Side-chain replacements in a minibinder for a peptidase C39 domain-containing protein

The target, a peptidase C39 domain-containing protein from unclassified Queuovirinae: MTIKLQHQPDQITCVSACAAMLMDRPVEAVVDEFHDDFYNYFIELDSYLAKHGVKLERTLNRQFLEHGAVYVLLVPSLNSHAHFHQVLADTRGAEVKIYDPARKGTQRYVGPCQAVEPGETEIISWVIDYKVVKAPAIGVE

The starting minibinder: NAHVEATIAEAKSEIAMPPGNQRDNYALLLIRVLVDTTKDPAEKERAKEVLAELEAIVEEDMQ

A model of the two together, with the target as the first chain:
Amino acid sequence: MTIKLQHQPDQITCVSACAAMLMDRPVEAVVDEFHDDFYNYFIELDSYLAKHGVKLERTLNRQFLEHGAVYVLLVPSLNSHAHFHQVLADTRGAEVKIYDPARKGTQRYVGPCQAVEPGETEIISWVIDYKVVKAPAIGVE
Amino acid sequence: NAHVEATIAEAKSEIAMPPGNQRDNYALLLIRVLVDTTKDPAEKERAKEVLAELEAIVEEDMQ
């Protein structure tokens, strides 16, 4: 199953948008449920997603994207100099595919080694926040 | 160089806060970007040393 791209509704909701993509739930609903608690350090992403049948794993491997998995990546923000940004990386296909929830019409990350269109930046630096262990809505069993 | 040292100081400030996945990974990201973008070999090696130091702290926090 492929991930259905969703876009963060404002500048600070990229983590909610990643969660929404992993659950295949509307990003607006996820923002309403999750964003304030996450932003104020009351809940972590993996704890929220566990309530919705998605399992994330914190790993010692924070750098190397292995084939056959979905990862939650932390990346430098292209659109806000004061914040980190979160994207999904899907390595299950022939190419690494980046699902960047950046707002429409803003700068976004794309996968490595490809011709880059206006508004796109090749992903180079990241930290693996989590590996996705279970996400039924996107076919990770 | 002033940028390299300022970035290292910021990452160390983040890692000194109480452990949490968000804060730990942000500190690591700051240094990973520094390693990837620094051209001067001596400064790049310094950033790599700091990265290894912070990774060790994060591994301890996970236990």

The target site combined an aromatic group (F38, Y39, Y41), a hydrophobic patch (L74, V75, P76, F84, W126, V127) and a polar region (E44, R58, R62, Q63, D129, Y130). The binder met it mainly through helix 2, while helix 3 lay against the target's R58 and L60. All structures and outcomes were computed, and no assay decided any comparison. Each mutant was judged against its parent sequence, the best design up to that point.

The first mutant was Q22K+V58L. The binder's Q22, in helix 2, had rested against the target's F38 and Y41, and V58, in helix 3, had grazed R62. The pair yielded a binder predicted to grip more firmly and became the parent sequence. K22 kept the aromatic contacts and added hydrogen bonds to E44 and the backbone of F38 and Y39, while L58 lay against R62. Either replacement could have helped.

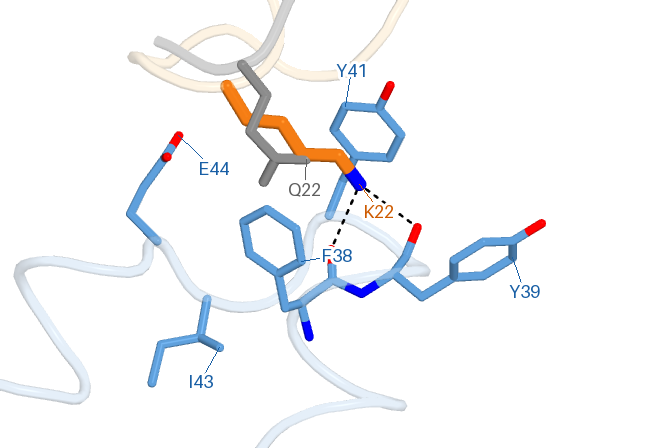
Q22K beside target F38, Y39, Y41 and E44, with the old side chain gray, the new one orange and target residues blue. Throughout, dashed lines are the polar contacts of just the one model drawn; some don't hold up in repeat predictions, and the text doesn't count them.

G20S+K22R changed that lysine and a binder loop glycine that had skimmed the target's E44. This mutant's predicted engagement faded sharply, and the parent sequence stood. No reliable bound arrangement emerged, so contacts could not explain the loss.

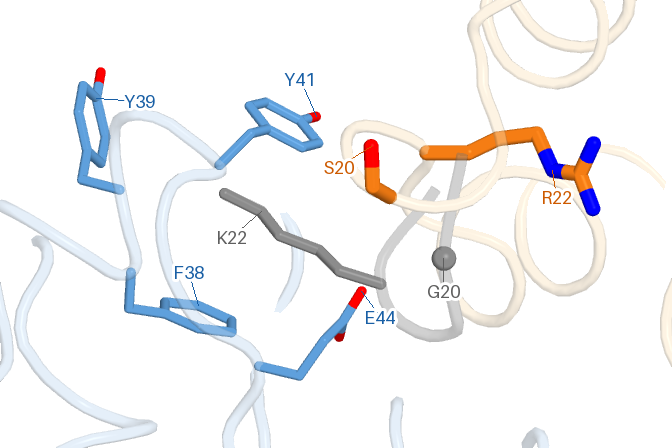
G20S+K22R laid onto the parent's pose, near target F38, Y39, Y41 and E44.

M17R+K22V replaced the same lysine and a loop methionine that had leaned on the target's Y41. In their presence, modelled binding appeared diminished, and neither was kept. R17 scarcely reached Y41, and V22 touched F38 and F84 without the lysine's hydrogen bonds. Either loss may have mattered.

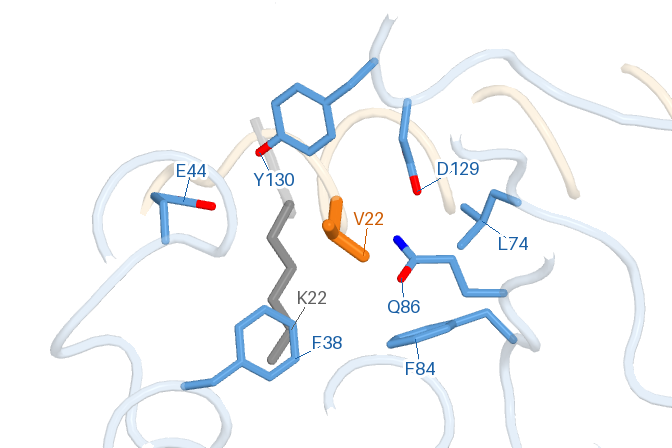
K22V with target F38, E44, L74 and F84.

In E14W+N25E, the original glutamate in helix 1 had hydrogen-bonded to the target's Y41, while the asparagine in helix 2 had bonded to R62 and D129 and touched V127. The resulting binder was predicted to grip far less firmly and was set aside. It had no dependable placement, possibly because a carboxylate at position 25 repelled D129, although the tryptophan could also have been responsible.

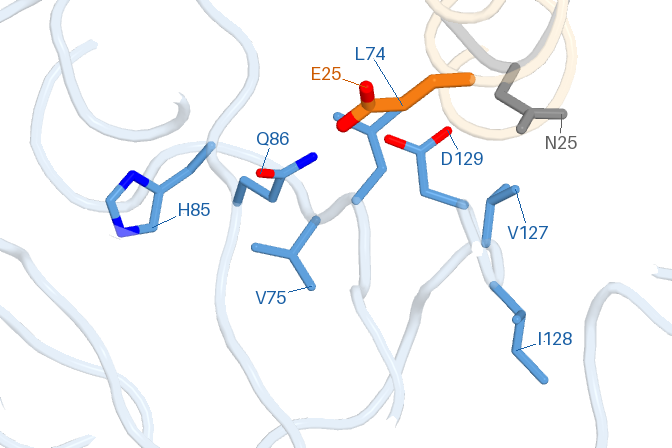
N25E superimposed on the parent's pose, near target L74, V127 and D129.

P18M+L28W altered a loop proline lying against the target's Y41 and a helix 2 leucine lying against R62 and V127. Computed engagement fell steeply, and the pair was dropped. The bound geometry was uncertain; a looser loop and crowding by the large indole were both plausible causes.

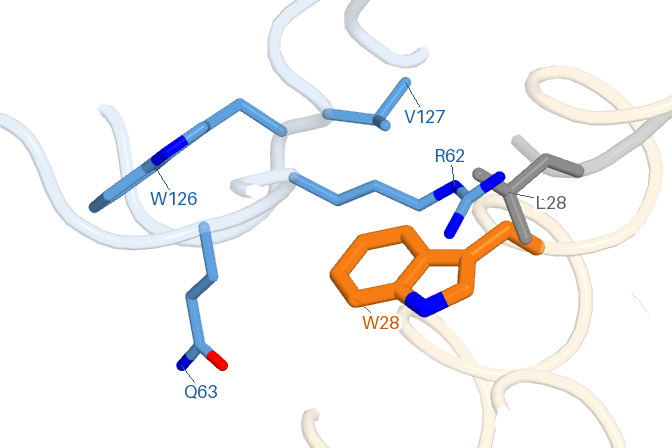
L28W with target R62, Q63, W126 and V127.

N21E replaced a helix 2 asparagine that had hydrogen-bonded to the target's R58, D129 and Y130 and, through its own backbone, to E44. With this replacement, predicted binding appeared greatly diminished, and N21 stayed. No convincing complex was obtained. An amide both donates and accepts hydrogen bonds, whereas the longer glutamate side chain only accepts, and its charge probably sat poorly near E44 and D129.

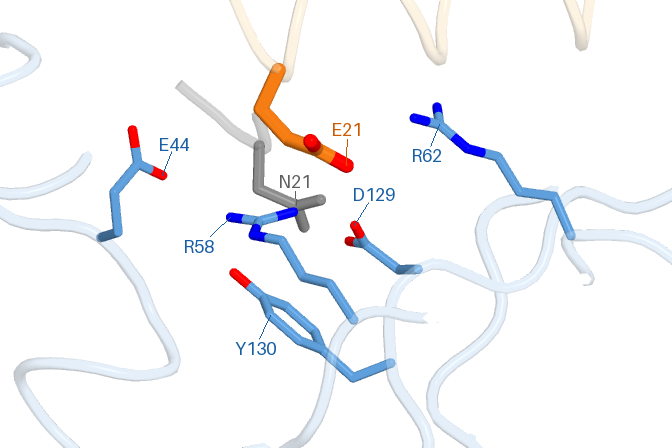
N21E among target E44, R58, R62, D129 and Y130.

N25S+L58V shortened the asparagine that had contacted the target's R62, D129 and V127, and restored valine where leucine had pressed on R62. It yielded a binder expected to hold more firmly, which became the parent sequence. S25 kept the bonds to R62 and D129 but left V127, and V58 only brushed the target. The binder's N21 and R32 gained bonds to R62 and Q63, respectively, although R32 lost others to the target backbone. Serine may have let helix 2 settle more comfortably, but its effect was not isolated.

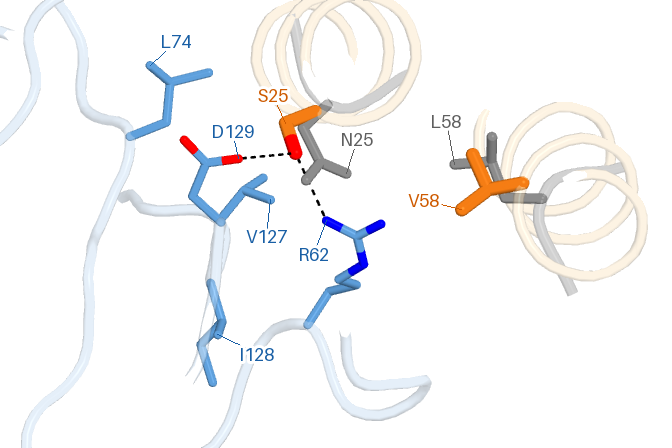
N25S+L58V with target R62, L74, V127 and D129.

K22D reversed the charge of the binder residue that had lain across the target's F38 and Y41 and bonded to the backbone of F38 and Y39. The mutant's modelled engagement weakened greatly, so lysine remained. Its position on the target was unresolved. Aspartate probably failed because it is short, cannot donate to backbone carbonyls and would bring negative charge near E44.

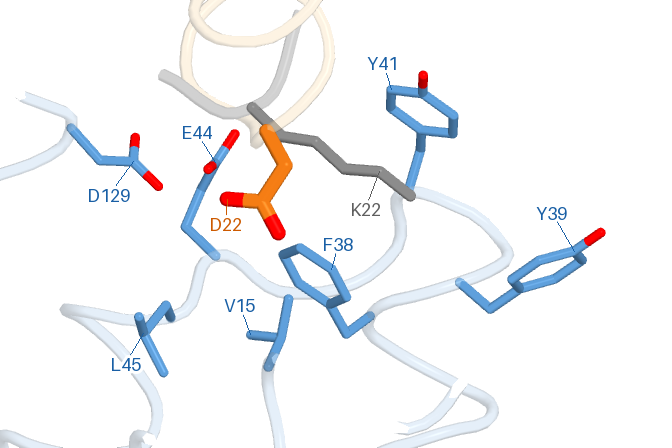
K22D laid onto the parent's pose, beside target F38, Y39, Y41 and E44.

Y26Q+R32Q changed a helix 2 tyrosine that had covered the target's L74 and F84 and an arginine that had bonded to Q63. In the presence of both glutamines, predicted binding appeared enhanced, and they were carried forward. Q26 retained the tyrosine's contacts and added a hydrogen bond to Y41, while Q32 both bonded to Q63 and nestled against it. The smaller amides may have fitted better, though their contributions could not be separated.

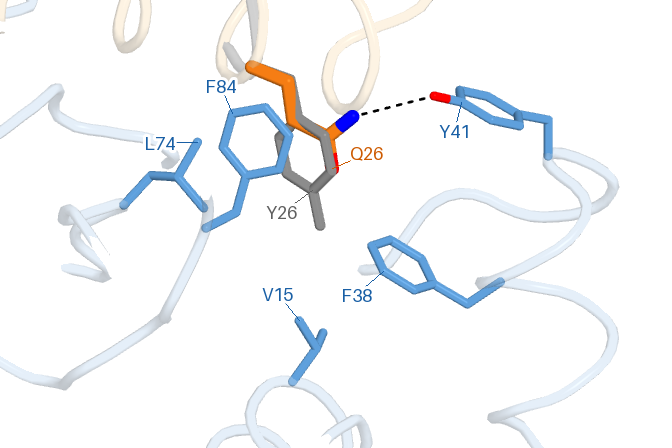
Y26Q with target F38, Y41, L74 and F84.

G20S alone modified the loop glycine that had lightly touched the target's E44 and R58. This binder was predicted to grip about as firmly as the parent sequence, which was retained. S20 rested on E44, but the binder's N21 lost a hydrogen bond to D129, so small gains and losses may have cancelled.

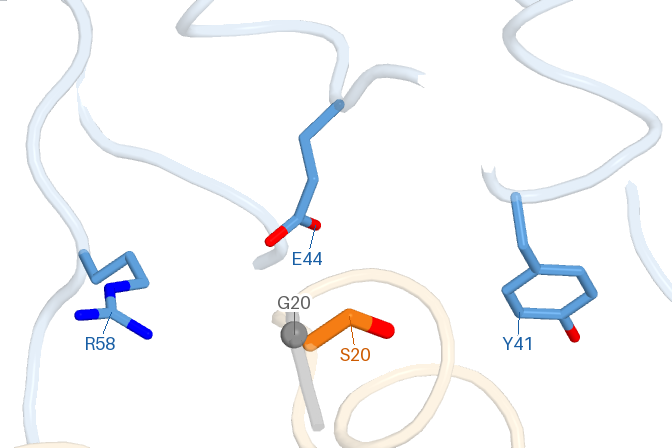
G20S near target Y41, E44 and R58.

E14I replaced the helix 1 glutamate that had bonded to the target's Y41. The mutant's computed engagement intensified, and it became the parent sequence. I14 gave up that bond and only grazed F84, so the contacts did not explain the gain. Removing a charge beside an aromatic surface was one possible reason.

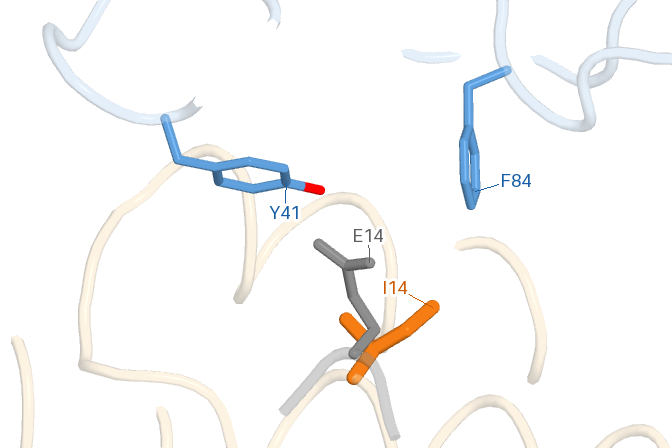
E14I with target Y41 and F84.

In L29A+E59K, the helix 2 leucine had spanned the target's hydrophobic patch, and the helix 3 glutamate had touched L60. With these replacements, modelled binding appeared much diminished, and both were discarded. K59 still met L60, but A29 reached only L74 and V127, abandoning V75, P76, F84 and W126. Lost hydrophobic packing was the likelier cause, although the charge reversal could have contributed.

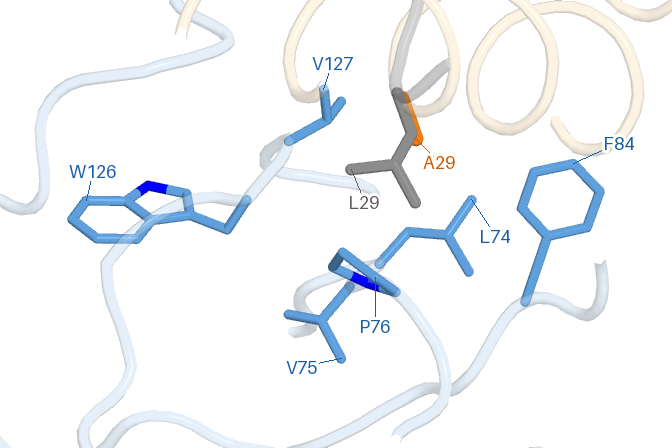
L29A with target L74, V75, P76, F84, W126 and V127.

N21S+K22Q changed the asparagine bonded across the target's polar region and the lysine at its aromatic group. The pair yielded a binder predicted to grip less firmly and was not adopted. S21 kept its bonds to E44 and Y130 but lost those to R58, R62 and D129, while Q22 lost the bond to the Y39 backbone. The thinner network probably accounted for the decline.

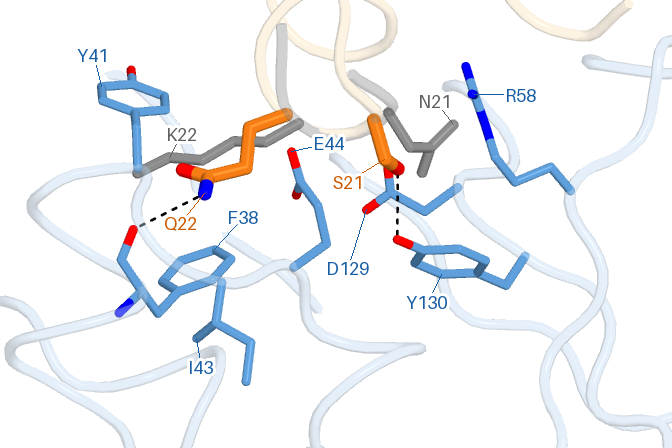
N21S+K22Q with target F38, Y41, E44, R58, D129 and Y130.

L29F+E59P again replaced the leucine on the target's hydrophobic patch and the glutamate beside its L60. Predicted engagement faded severely, leaving the parent sequence in place. No trustworthy complex resulted. Phenylalanine may have been too bulky for the patch, or proline may have distorted helix 3.

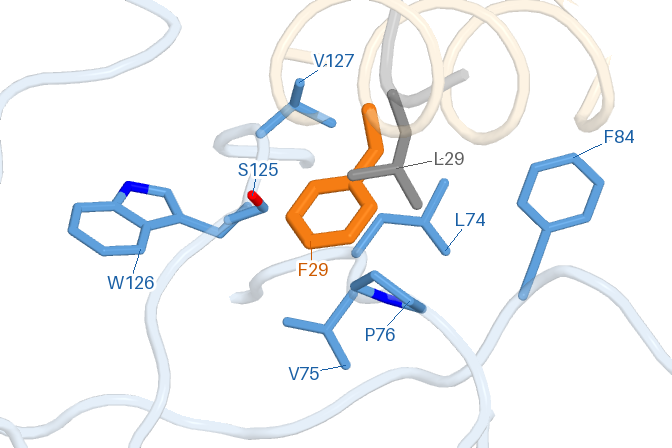
L29F superimposed on the parent's pose, near target L74, P76, F84, W126 and V127.

G20S+K22R was then made in the current parent sequence, where G20 skimmed the target's E44 and R58 and K22 still contacted F38, Y39, Y41 and E44. In its presence, computed binding appeared essentially unaffected, and the pair was not retained. S20 made no lasting contact, while R22 kept the aromatic packing, lost the Y39 bond and formed a salt bridge with E44. Because the same pair had fared far worse earlier, its effect seemed to depend on the surrounding sequence.

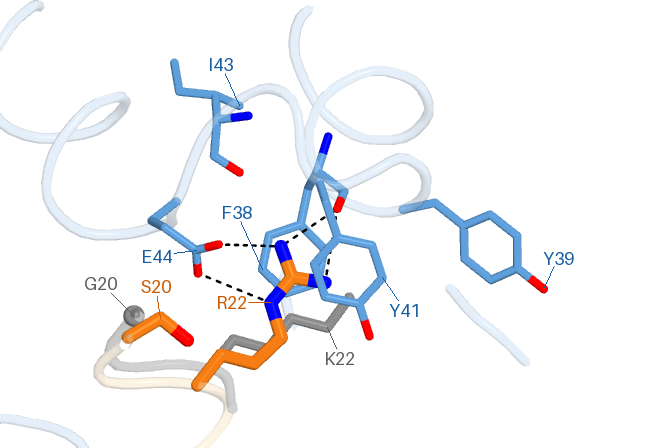
G20S+K22R beside target F38, Y39, Y41 and E44.

M62L replaced a helix 3 methionine that had lain along the target's R58, T59 and L60. It gave a binder expected to grip about as firmly, and methionine stayed. L62 touched R58 and L60 but not T59, suggesting that the T59 contact mattered little.

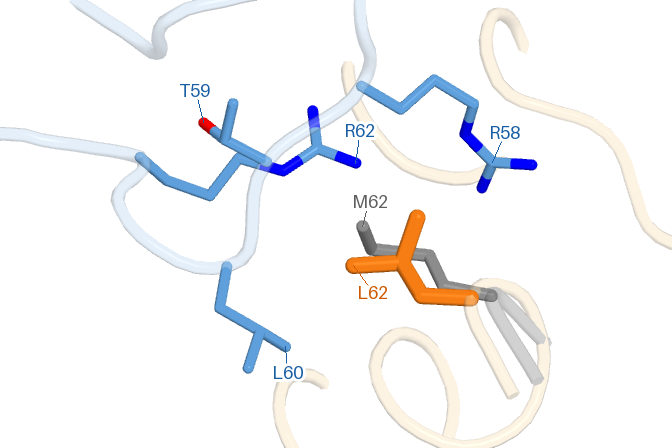
M62L with target R58, T59, L60 and R62.

The best design overall, predicted to bind far better than the start, carried E14I+Q22K+N25S+Y26Q+R32Q: NAHVEATIAEAKSIIAMPPGNKRDSQALLLIQVLVDTTKDPAEKERAKEVLAELEAIVEEDMQ

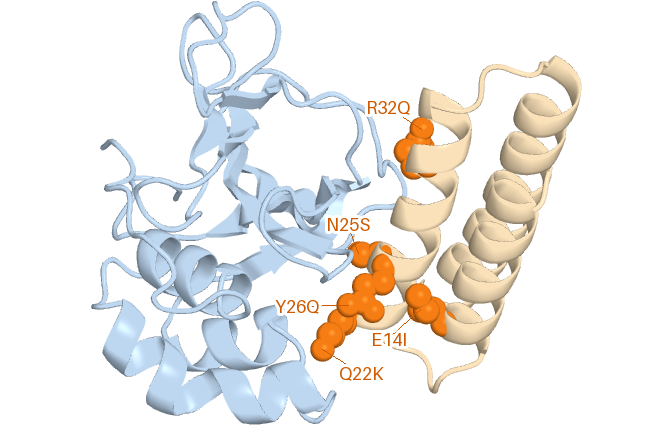
The whole final complex, with the target pale blue, the binder pale orange and side chains that differ from the start as orange spheres.

The predictions favored an interface carried by the binder's helix 2, especially positions 21, 22 and 29. Asparagine at 21 suited the mixed donors and acceptors of the target's R58, R62, D129 and Y130. Position 22 did best with a long, positive side chain that lay on F38 and Y41 and bonded to the nearby backbone; lysine served, and arginine matched it in only one background. Leucine at 29 covered the hydrophobic patch. Around these, the favored design had neutral polar residues (serine at 25, glutamine at 26 and 32) and isoleucine in place of glutamate at 14, while positions 20 and 62 tolerated modest replacements.

The predictions most clearly disfavored acidic side chains at binder positions 21 and 22, near the target's E44 and D129. Glutamate at 25, tryptophan at 28, alanine or phenylalanine at 29 and proline at 59 also accompanied large predicted losses, although each was examined only alongside another replacement.